# Mutating a minibinder against a NadR/Ttd14 AAA domain-containing protein

The target is a NadR/Ttd14 AAA domain-containing protein from unclassified Bacteroidota.

Target sequence: MFRIAIIGPESSGKSTLARFIEKEFDGYLVDEYAREYLLNFENPSKYSMEDLIEIAKVQFDKSTSIDSNKKICICDTEMLTMKIWAEDKFKYCPKKIETLFQNQKFDLYILCKPDIKWEFDILREDEDRRDYIFDIYKKYCNVFDFNYIEIKGDRKSRNNIIKKYLSN

Starting binder sequence: NEDEEEAYKEISELTREIKKAKKNSGDDEIIKELLKKLKSALGKIGGEDFADSLYDQAVDYIFN

In silico complex, binder last:
Amino acid sequence: MFRIAIIGPESSGKSTLARFIEKEFDGYLVDEYAREYLLNFENPSKYSMEDLIEIAKVQFDKSTSIDSNKKICICDTEMLTMKIWAEDKFKYCPKKIETLFQNQKFDLYILCKPDIKWEFDILREDEDRRDYIFDIYKKYCNVFDFNYIEIKGDRKSRNNIIKKYLSN
Amino acid sequence: NEDEEEAYKEISELTREIKKAKKNSGDDEIIKELLKKLKSALGKIGGEDFADSLYDQAVDYIFN
């Protein structure tokens, strides 16, 4: 099974692209578990490192215990995302998440560029932070020598690029 | 910028070479020289403190 990871900052179009690949290539989609996990919180921004560890364990298990005849799996987030999340929120990555990260294997990482704009009175600050997070992903992709591509542009352009790339 | 893209490519290639040298039971001197080059290349994409952190993480990833 060809294993694809979708990575990038929040609001960079990851889920939209993941569902496109699922539909276009009849792939197996592994959705982000964090959303389901945090829905039970009174305040979804009030979580601990132990919550991140639990999210990481479940996400890793979902991505590594696929029972399917499909030729492609698409993981909407994975352990590099969990590592960056832990480092950004809590300023370190715990050994349990580092171990999962070192054990994950993907044939392709698709790094989504945060060039989708929306209007909000504080959007400029959010845009700078998304660019900062994107840069962290890119540094790690090269430090660890991942096979990765960057995807940018509007939805139609992204879909065309990915369709062409994966069809060869 | 172009300098950063060139540094990223150098870093990725060095990581690959070190992984290959380790897998092939390469000479410790060859691996040591490649690690020196990696540390230097990491300095091109960030400040000194960030480069040291990335280097330590790269070593841990390659040799674990």

All structures and binding effects described here are predicted by computation, not measured.

## Design 1

Mutating serine 12 to lysine and tyrosine 61 to arginine likely makes the binder much looser than the starting design. Originally, Ser12 hydrogen-bonds to the target's Asp145, while Tyr61 rests against its Phe101, Gln102 and Phe144. The mutant has no reliable bound structure, and either mutation could be responsible. The starting design remains the current lead.

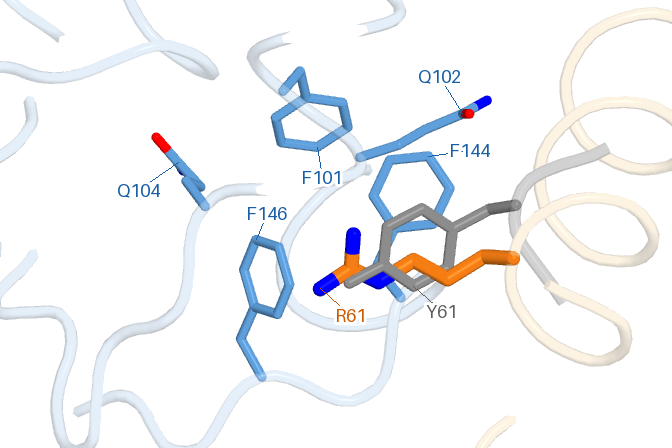
Tyrosine 61 to arginine near the target's Phe101, Gln102 and Phe144, with the old side chain gray, the new one orange and target residues blue. Here and below, any dashes link polar atoms that lie close in one sampled model; the discussion ignores those that don't recur across predictions.

## Design 2

With glutamine 57 and alanine 58 both changed to lysine, the predicted binding outlook is strongly negative. Gln57 hydrogen-bonds to the target's Lys83 and Tyr140, and Ala58 grazes its Val143 and Phe144. No dependable complex emerges. Positive charges may suit neither a spot beside a lysine nor a greasy surface.

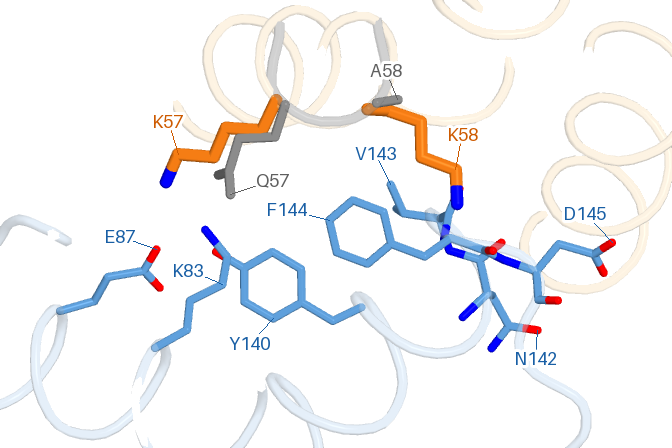
Glutamine 57 and alanine 58 to lysine, overlaid on the earlier pose, with the target's Lys83, Tyr140, Val143 and Phe144.

## Design 3

Tyrosine 8 to leucine, together with serine 25 to asparagine, is predicted to favor binding. On the binder's first helix, Leu8 keeps tyrosine's packing against the target's Lys138, Lys139 and Asn142 but gives up a hydrogen bond to Asp135. Binder position 25, in a loop, makes no lasting contact either way. Leucine may fit the lysines' hydrocarbon stems better, though its effect is not isolated. Both mutations carry forward into the new lead.

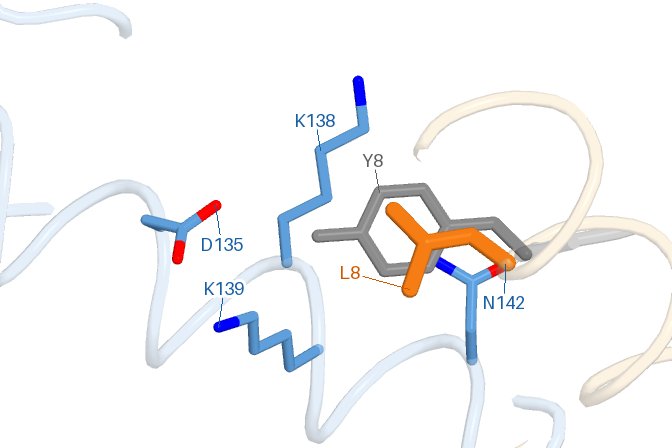
Tyrosine 8 to leucine beside the target's Asp135, Lys138, Lys139 and Asn142.

## Design 4

If glutamate 4 becomes arginine, binding is expected to drop sharply. Glu4 sits near the target's like-charged Asp135, so reversing the charge looks attractive, yet the mutant finds no convincing placement. The target's Lys138 and Lys139 are also nearby and may repel arginine.

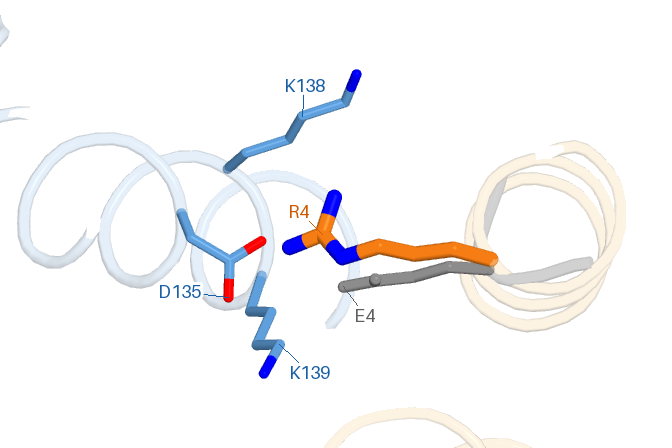
Glutamate 4 to arginine, overlaid on the earlier pose, with the target's Asp135, Lys138 and Lys139.

## Design 5

Isoleucine 45 to leucine plus tyrosine 61 to arginine likely loosens binding relative to the current lead. On the second helix, Leu45 still touches the target's Lys139, but the backbone hydrogen bond to it disappears. On the third helix, Arg61 lies against the target's Phe144 and Phe146, abandoning Phe101 and Gln102. Either loss could matter, and new packing between the binder's Phe50 and the target's Tyr140 apparently does not compensate.

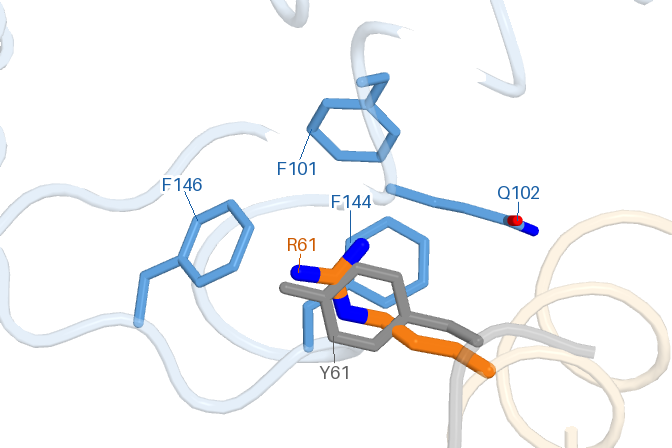
Tyrosine 61 to arginine among the target's Phe101, Gln102, Phe144 and Phe146.

## Design 6

For serine 12 to lysine and tyrosine 61 to arginine, now made in the current lead, the computed outlook is very poor. As in Design 1, no trustworthy complex forms. Ser12's hydrogen bond to the target's Asp145 and Tyr61's aromatic packing are changed together, so their roles remain entangled.

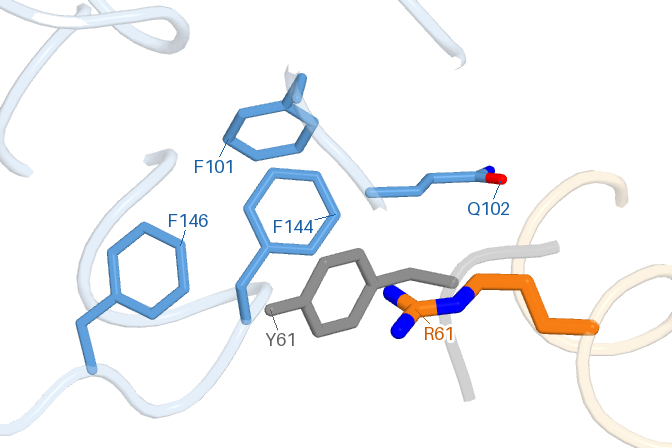
Tyrosine 61 to arginine, overlaid on the earlier pose, with the target's Phe101, Gln102, Phe144 and Phe146.

## Design 7

Tyrosine 61 to arginine alone is modelled as highly unfavorable. Without a credible bound structure there are no new contacts to inspect, but the target's Phe101 and Phe144 probably prefer an aromatic ring to a flexible, charged chain. This mutation could account for Designs 1 and 6, although the contacts do not explain why Design 5 suffers less.

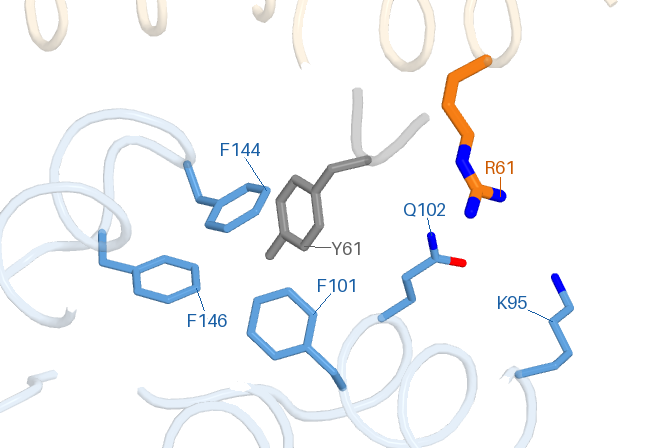
Tyrosine 61 to arginine, overlaid on the earlier pose, near the target's Lys95, Phe101, Gln102 and Phe144.

## Design 8

Changing isoleucine 11 to serine is predicted to reduce binding greatly. Ile11, on the first helix, packs against the target's Val143, whereas serine only brushes Val143 and Asn142. The binder's Ile45 also loses its backbone hydrogen bond to the target's Lys139. A small polar group probably leaves the hydrophobic valine poorly covered.

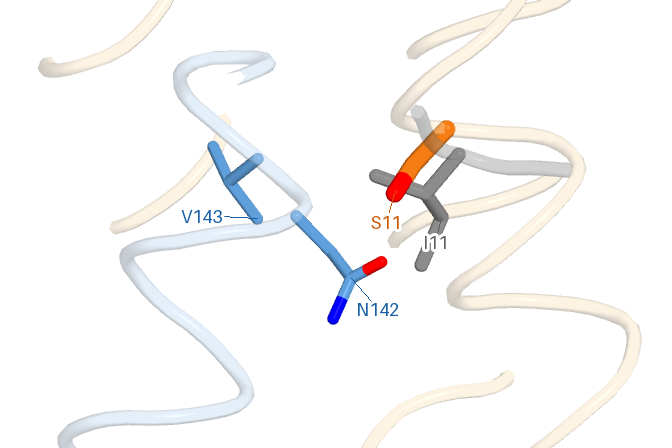
Isoleucine 11 to serine beside the target's Asn142 and Val143.

## Design 9

Serine 12 to lysine by itself likely leaves binding about as tight as the current lead's. Lys12 trades serine's hydrogen bond to the target's Asp145 for a salt bridge, reaches Tyr148 and hydrogen-bonds to the backbone of Phe146. The binder's Glu4 also pairs with the target's Lys139. The cost of ordering and desolvating a lysine may cancel these gains. Ser12 stays.

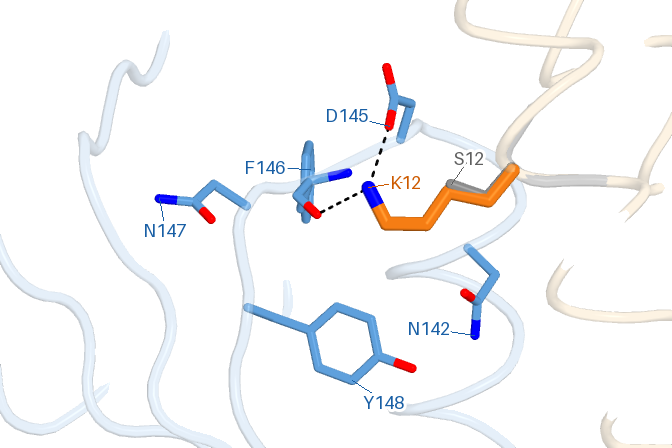
Serine 12 to lysine with the target's Asn142, Asp145, Phe146 and Tyr148.

## Design 10

The predicted outlook for isoleucine 45 to phenylalanine is strongly negative. Phe45 still packs against the target's Lys139, but without the backbone hydrogen bond. Farther away, the binder's Asp60 loses its hydrogen bond to the target's Gln102, suggesting that the bulky ring shifts how the binder sits.

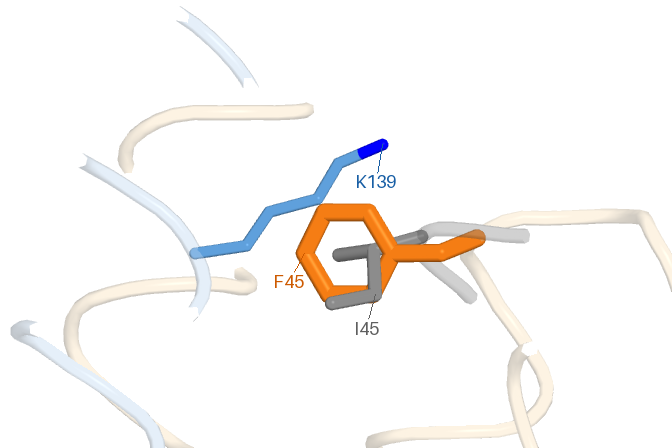
Isoleucine 45 to phenylalanine next to the target's Lys139.

## Design 11

Glutamate 4 to valine with leucine 8 to alanine is computed to be very unfavorable, and the binder's placement becomes uncertain. Valine removes a like charge near the target's Asp135, but alanine is probably too short to cover Lys138, Lys139 and Asn142 as leucine does. The two effects cannot be separated.

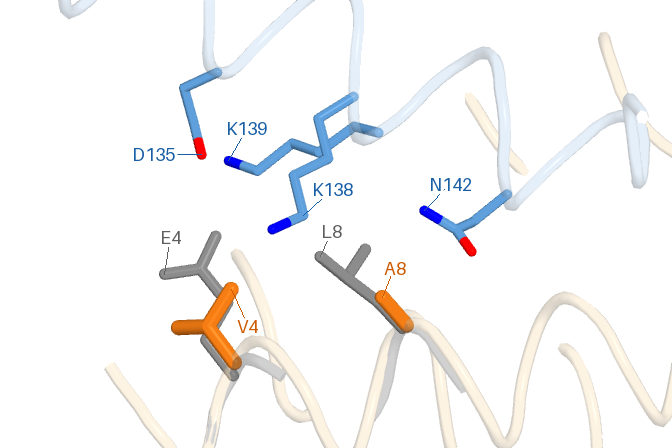
Leucine 8 to alanine and glutamate 4 to valine, overlaid on the earlier pose, with the target's Asp135, Lys138, Lys139 and Asn142.

## Design 12

If glutamine 57 is replaced with valine, predicted binding falls steeply. No reliable complex remains. Valine's side chain cannot reproduce glutamine's hydrogen bonds to the target's Lys83 and Tyr140. Together with Design 2, this suggests that the position needs a neutral polar group with enough reach.

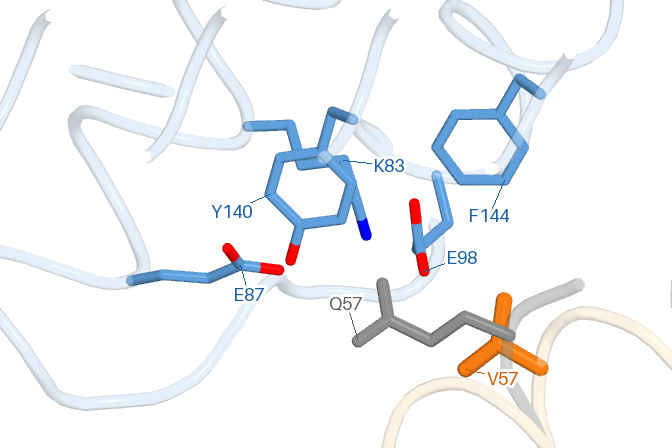
Glutamine 57 to valine, overlaid on the earlier pose, with the target's Lys83, Glu87, Tyr140 and Phe144.

## Design 13

Isoleucine 11 to alanine likely gives a looser binder than the current lead. Ala11 loses the target's Val143 and only skims Asn142. The binder's Ile45 again loses its backbone hydrogen bond, while Glu4 gains a salt bridge to the target's Lys139. The penalty is smaller than serine's, perhaps because alanine is nonpolar and favors helices, but both results point to a need for hydrophobic bulk.

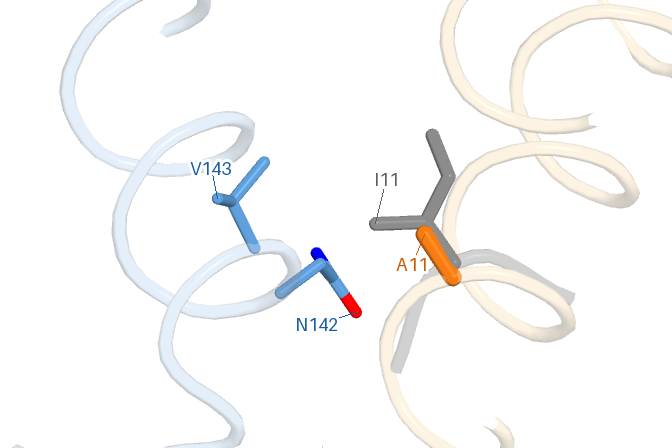
Isoleucine 11 to alanine beside the target's Asn142 and Val143.

## Design 14

With leucine 8 to tyrosine and alanine 58 to leucine, the modelled binding outlook is much worse. No bound arrangement is well supported. Restoring tyrosine may undo the gain of Design 3, and leucine may crowd the target's Val143 and Phe144, which Ala58 just reaches. Neither explanation is tested alone.

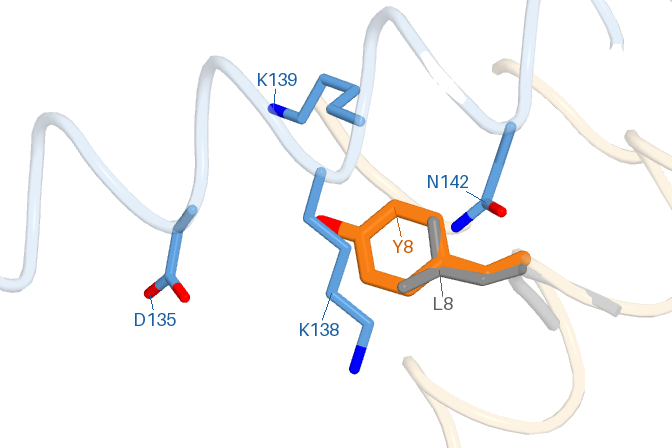
Leucine 8 to tyrosine near the target's Asp135, Lys138, Lys139 and Asn142.

## Design 15

Phenylalanine 50 to glutamate is predicted to favor binding. On the third helix, Phe50 merely leans against the target's Lys139, whereas Glu50 forms a salt bridge with it. The binder's Glu4 also no longer lies close to the target's Asp135. Pairing the lysine's charge probably drives the gain, and this design becomes the current lead.

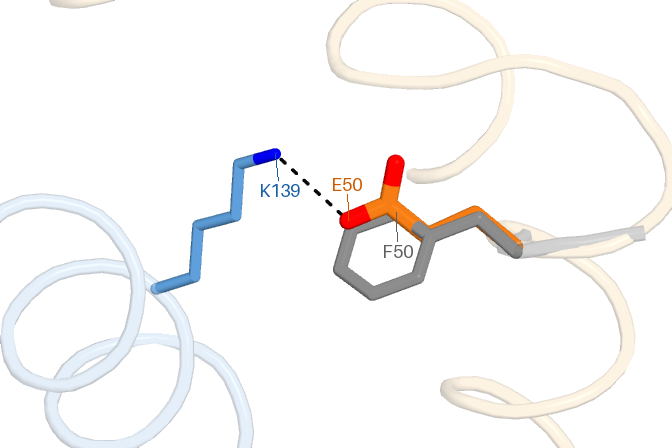
Phenylalanine 50 to glutamate next to the target's Lys139.

## Design 16

If glutamate 5 becomes glutamine and leucine 8 becomes glutamate, binding is expected to decline heavily. Glu5 forms a salt bridge with the target's Lys138, despite lying near its Glu150, while Gln5 holds no stable contact. Glu8 takes over the bridge but gives up leucine's packing on the target's Lys138, Lys139 and Asn142. Relocating the charge pair apparently cannot repay that loss.

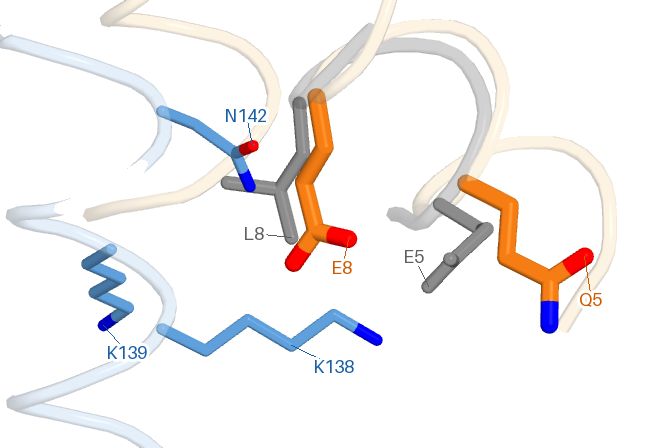
Leucine 8 to glutamate and glutamate 5 to glutamine with the target's Lys138, Lys139 and Asn142.

## Design 17

Leucine 42 to arginine likely makes the binder far looser than the current lead. Leu42, on the second helix, has only glancing contact with the target's Val143, yet the mutant yields no dependable complex. Arginine may disturb the binder's own core or bring charge against a hydrophobic surface.

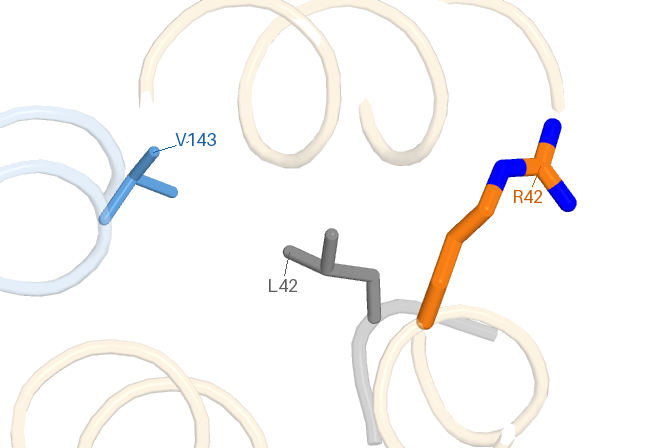
Leucine 42 to arginine, overlaid on the earlier pose, near the target's Val143.

## Design 18

For lysine 19 to arginine with alanine 58 to isoleucine, the predicted outlook is negative. Arg19 exchanges lysine's hydrogen bond to the backbone of the target's Phe144 for a salt bridge with Asp145, and Ile58 packs against the target's Val143. Meanwhile, the binder's Thr15 loses packing on Val143, and its Leu8 loses the target's Lys138. Either mutation may be nudging the first helix aside.

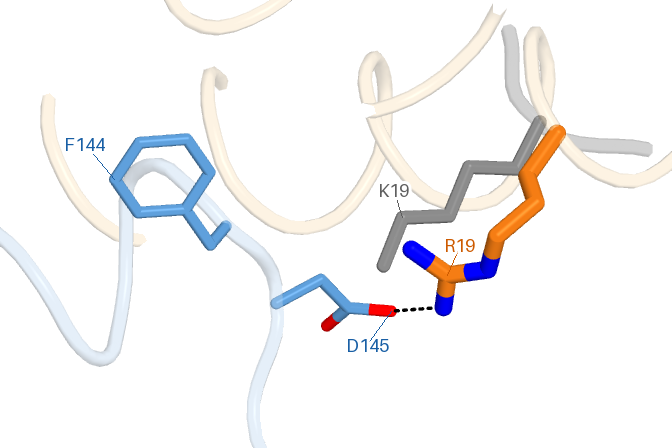
Lysine 19 to arginine beside the target's Phe144 and Asp145.

## Design 19

Alanine 58 to valine has no appreciable predicted effect on binding. Val58 packs more fully against the target's Val143 and Phe144, and the binder's Lys19 gains a hydrogen bond to the backbone of the target's Asp145. However, the binder's Thr15 loses its packing on Val143, so the changes may offset each other. Ala58 stays.

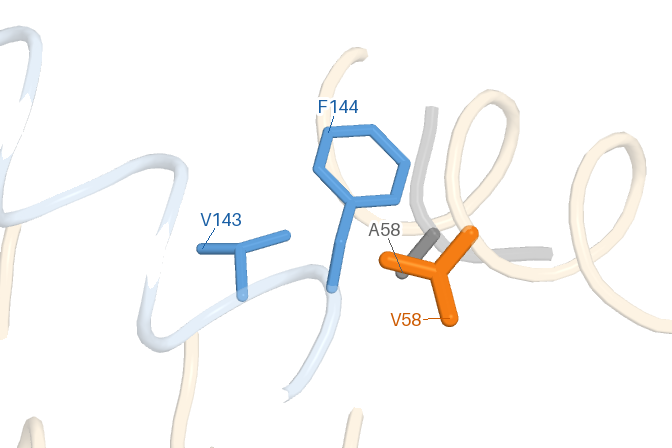
Alanine 58 to valine beside the target's Val143 and Phe144.

## The final design

Design 15 is the best overall, with a confidently modelled interface and much better predicted binding than the start. It carries tyrosine 8 to leucine, serine 25 to asparagine and phenylalanine 50 to glutamate.

Final binder sequence: NEDEEEALKEISELTREIKKAKKNNGDDEIIKELLKKLKSALGKIGGEDEADSLYDQAVDYIFN

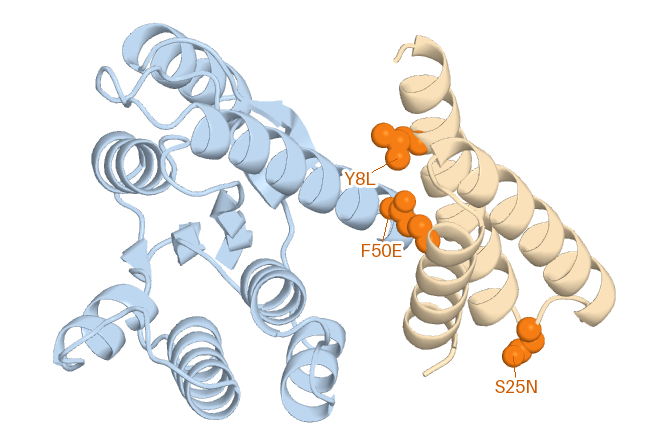
The final complex, with the target pale blue, the binder pale orange and the side chains that differ from the start as orange spheres.

## What this target wants from a binder

The predictions favor hydrophobic cover for the target's Val143, supplied by the binder's Ile11 and Leu54, and an aromatic ring at binder position 61 against the target's Phe101 and Phe144. The target's Lys138 and Lys139 suit a combination of packing from the binder's Leu8 and Ile45 and salt bridges from its Glu5 and Glu50.

The binder's Gln57 is favored for hydrogen bonding to the target's Lys83 and Tyr140. Its Ser12, Thr15, Arg16 and Lys19 engage the target from Asn142 to Asp145, though Thr15 and Arg16 are never varied. Binder position 12 tolerates lysine and position 58 tolerates valine, without predicted gain.

The predictions argue against arginine at binder positions 4, 42 and 61, small residues at 11, phenylalanine at 45 and valine at 57. Shortening or charging position 8 and enlarging 58 beyond valine also look risky, but are seen only alongside other mutations.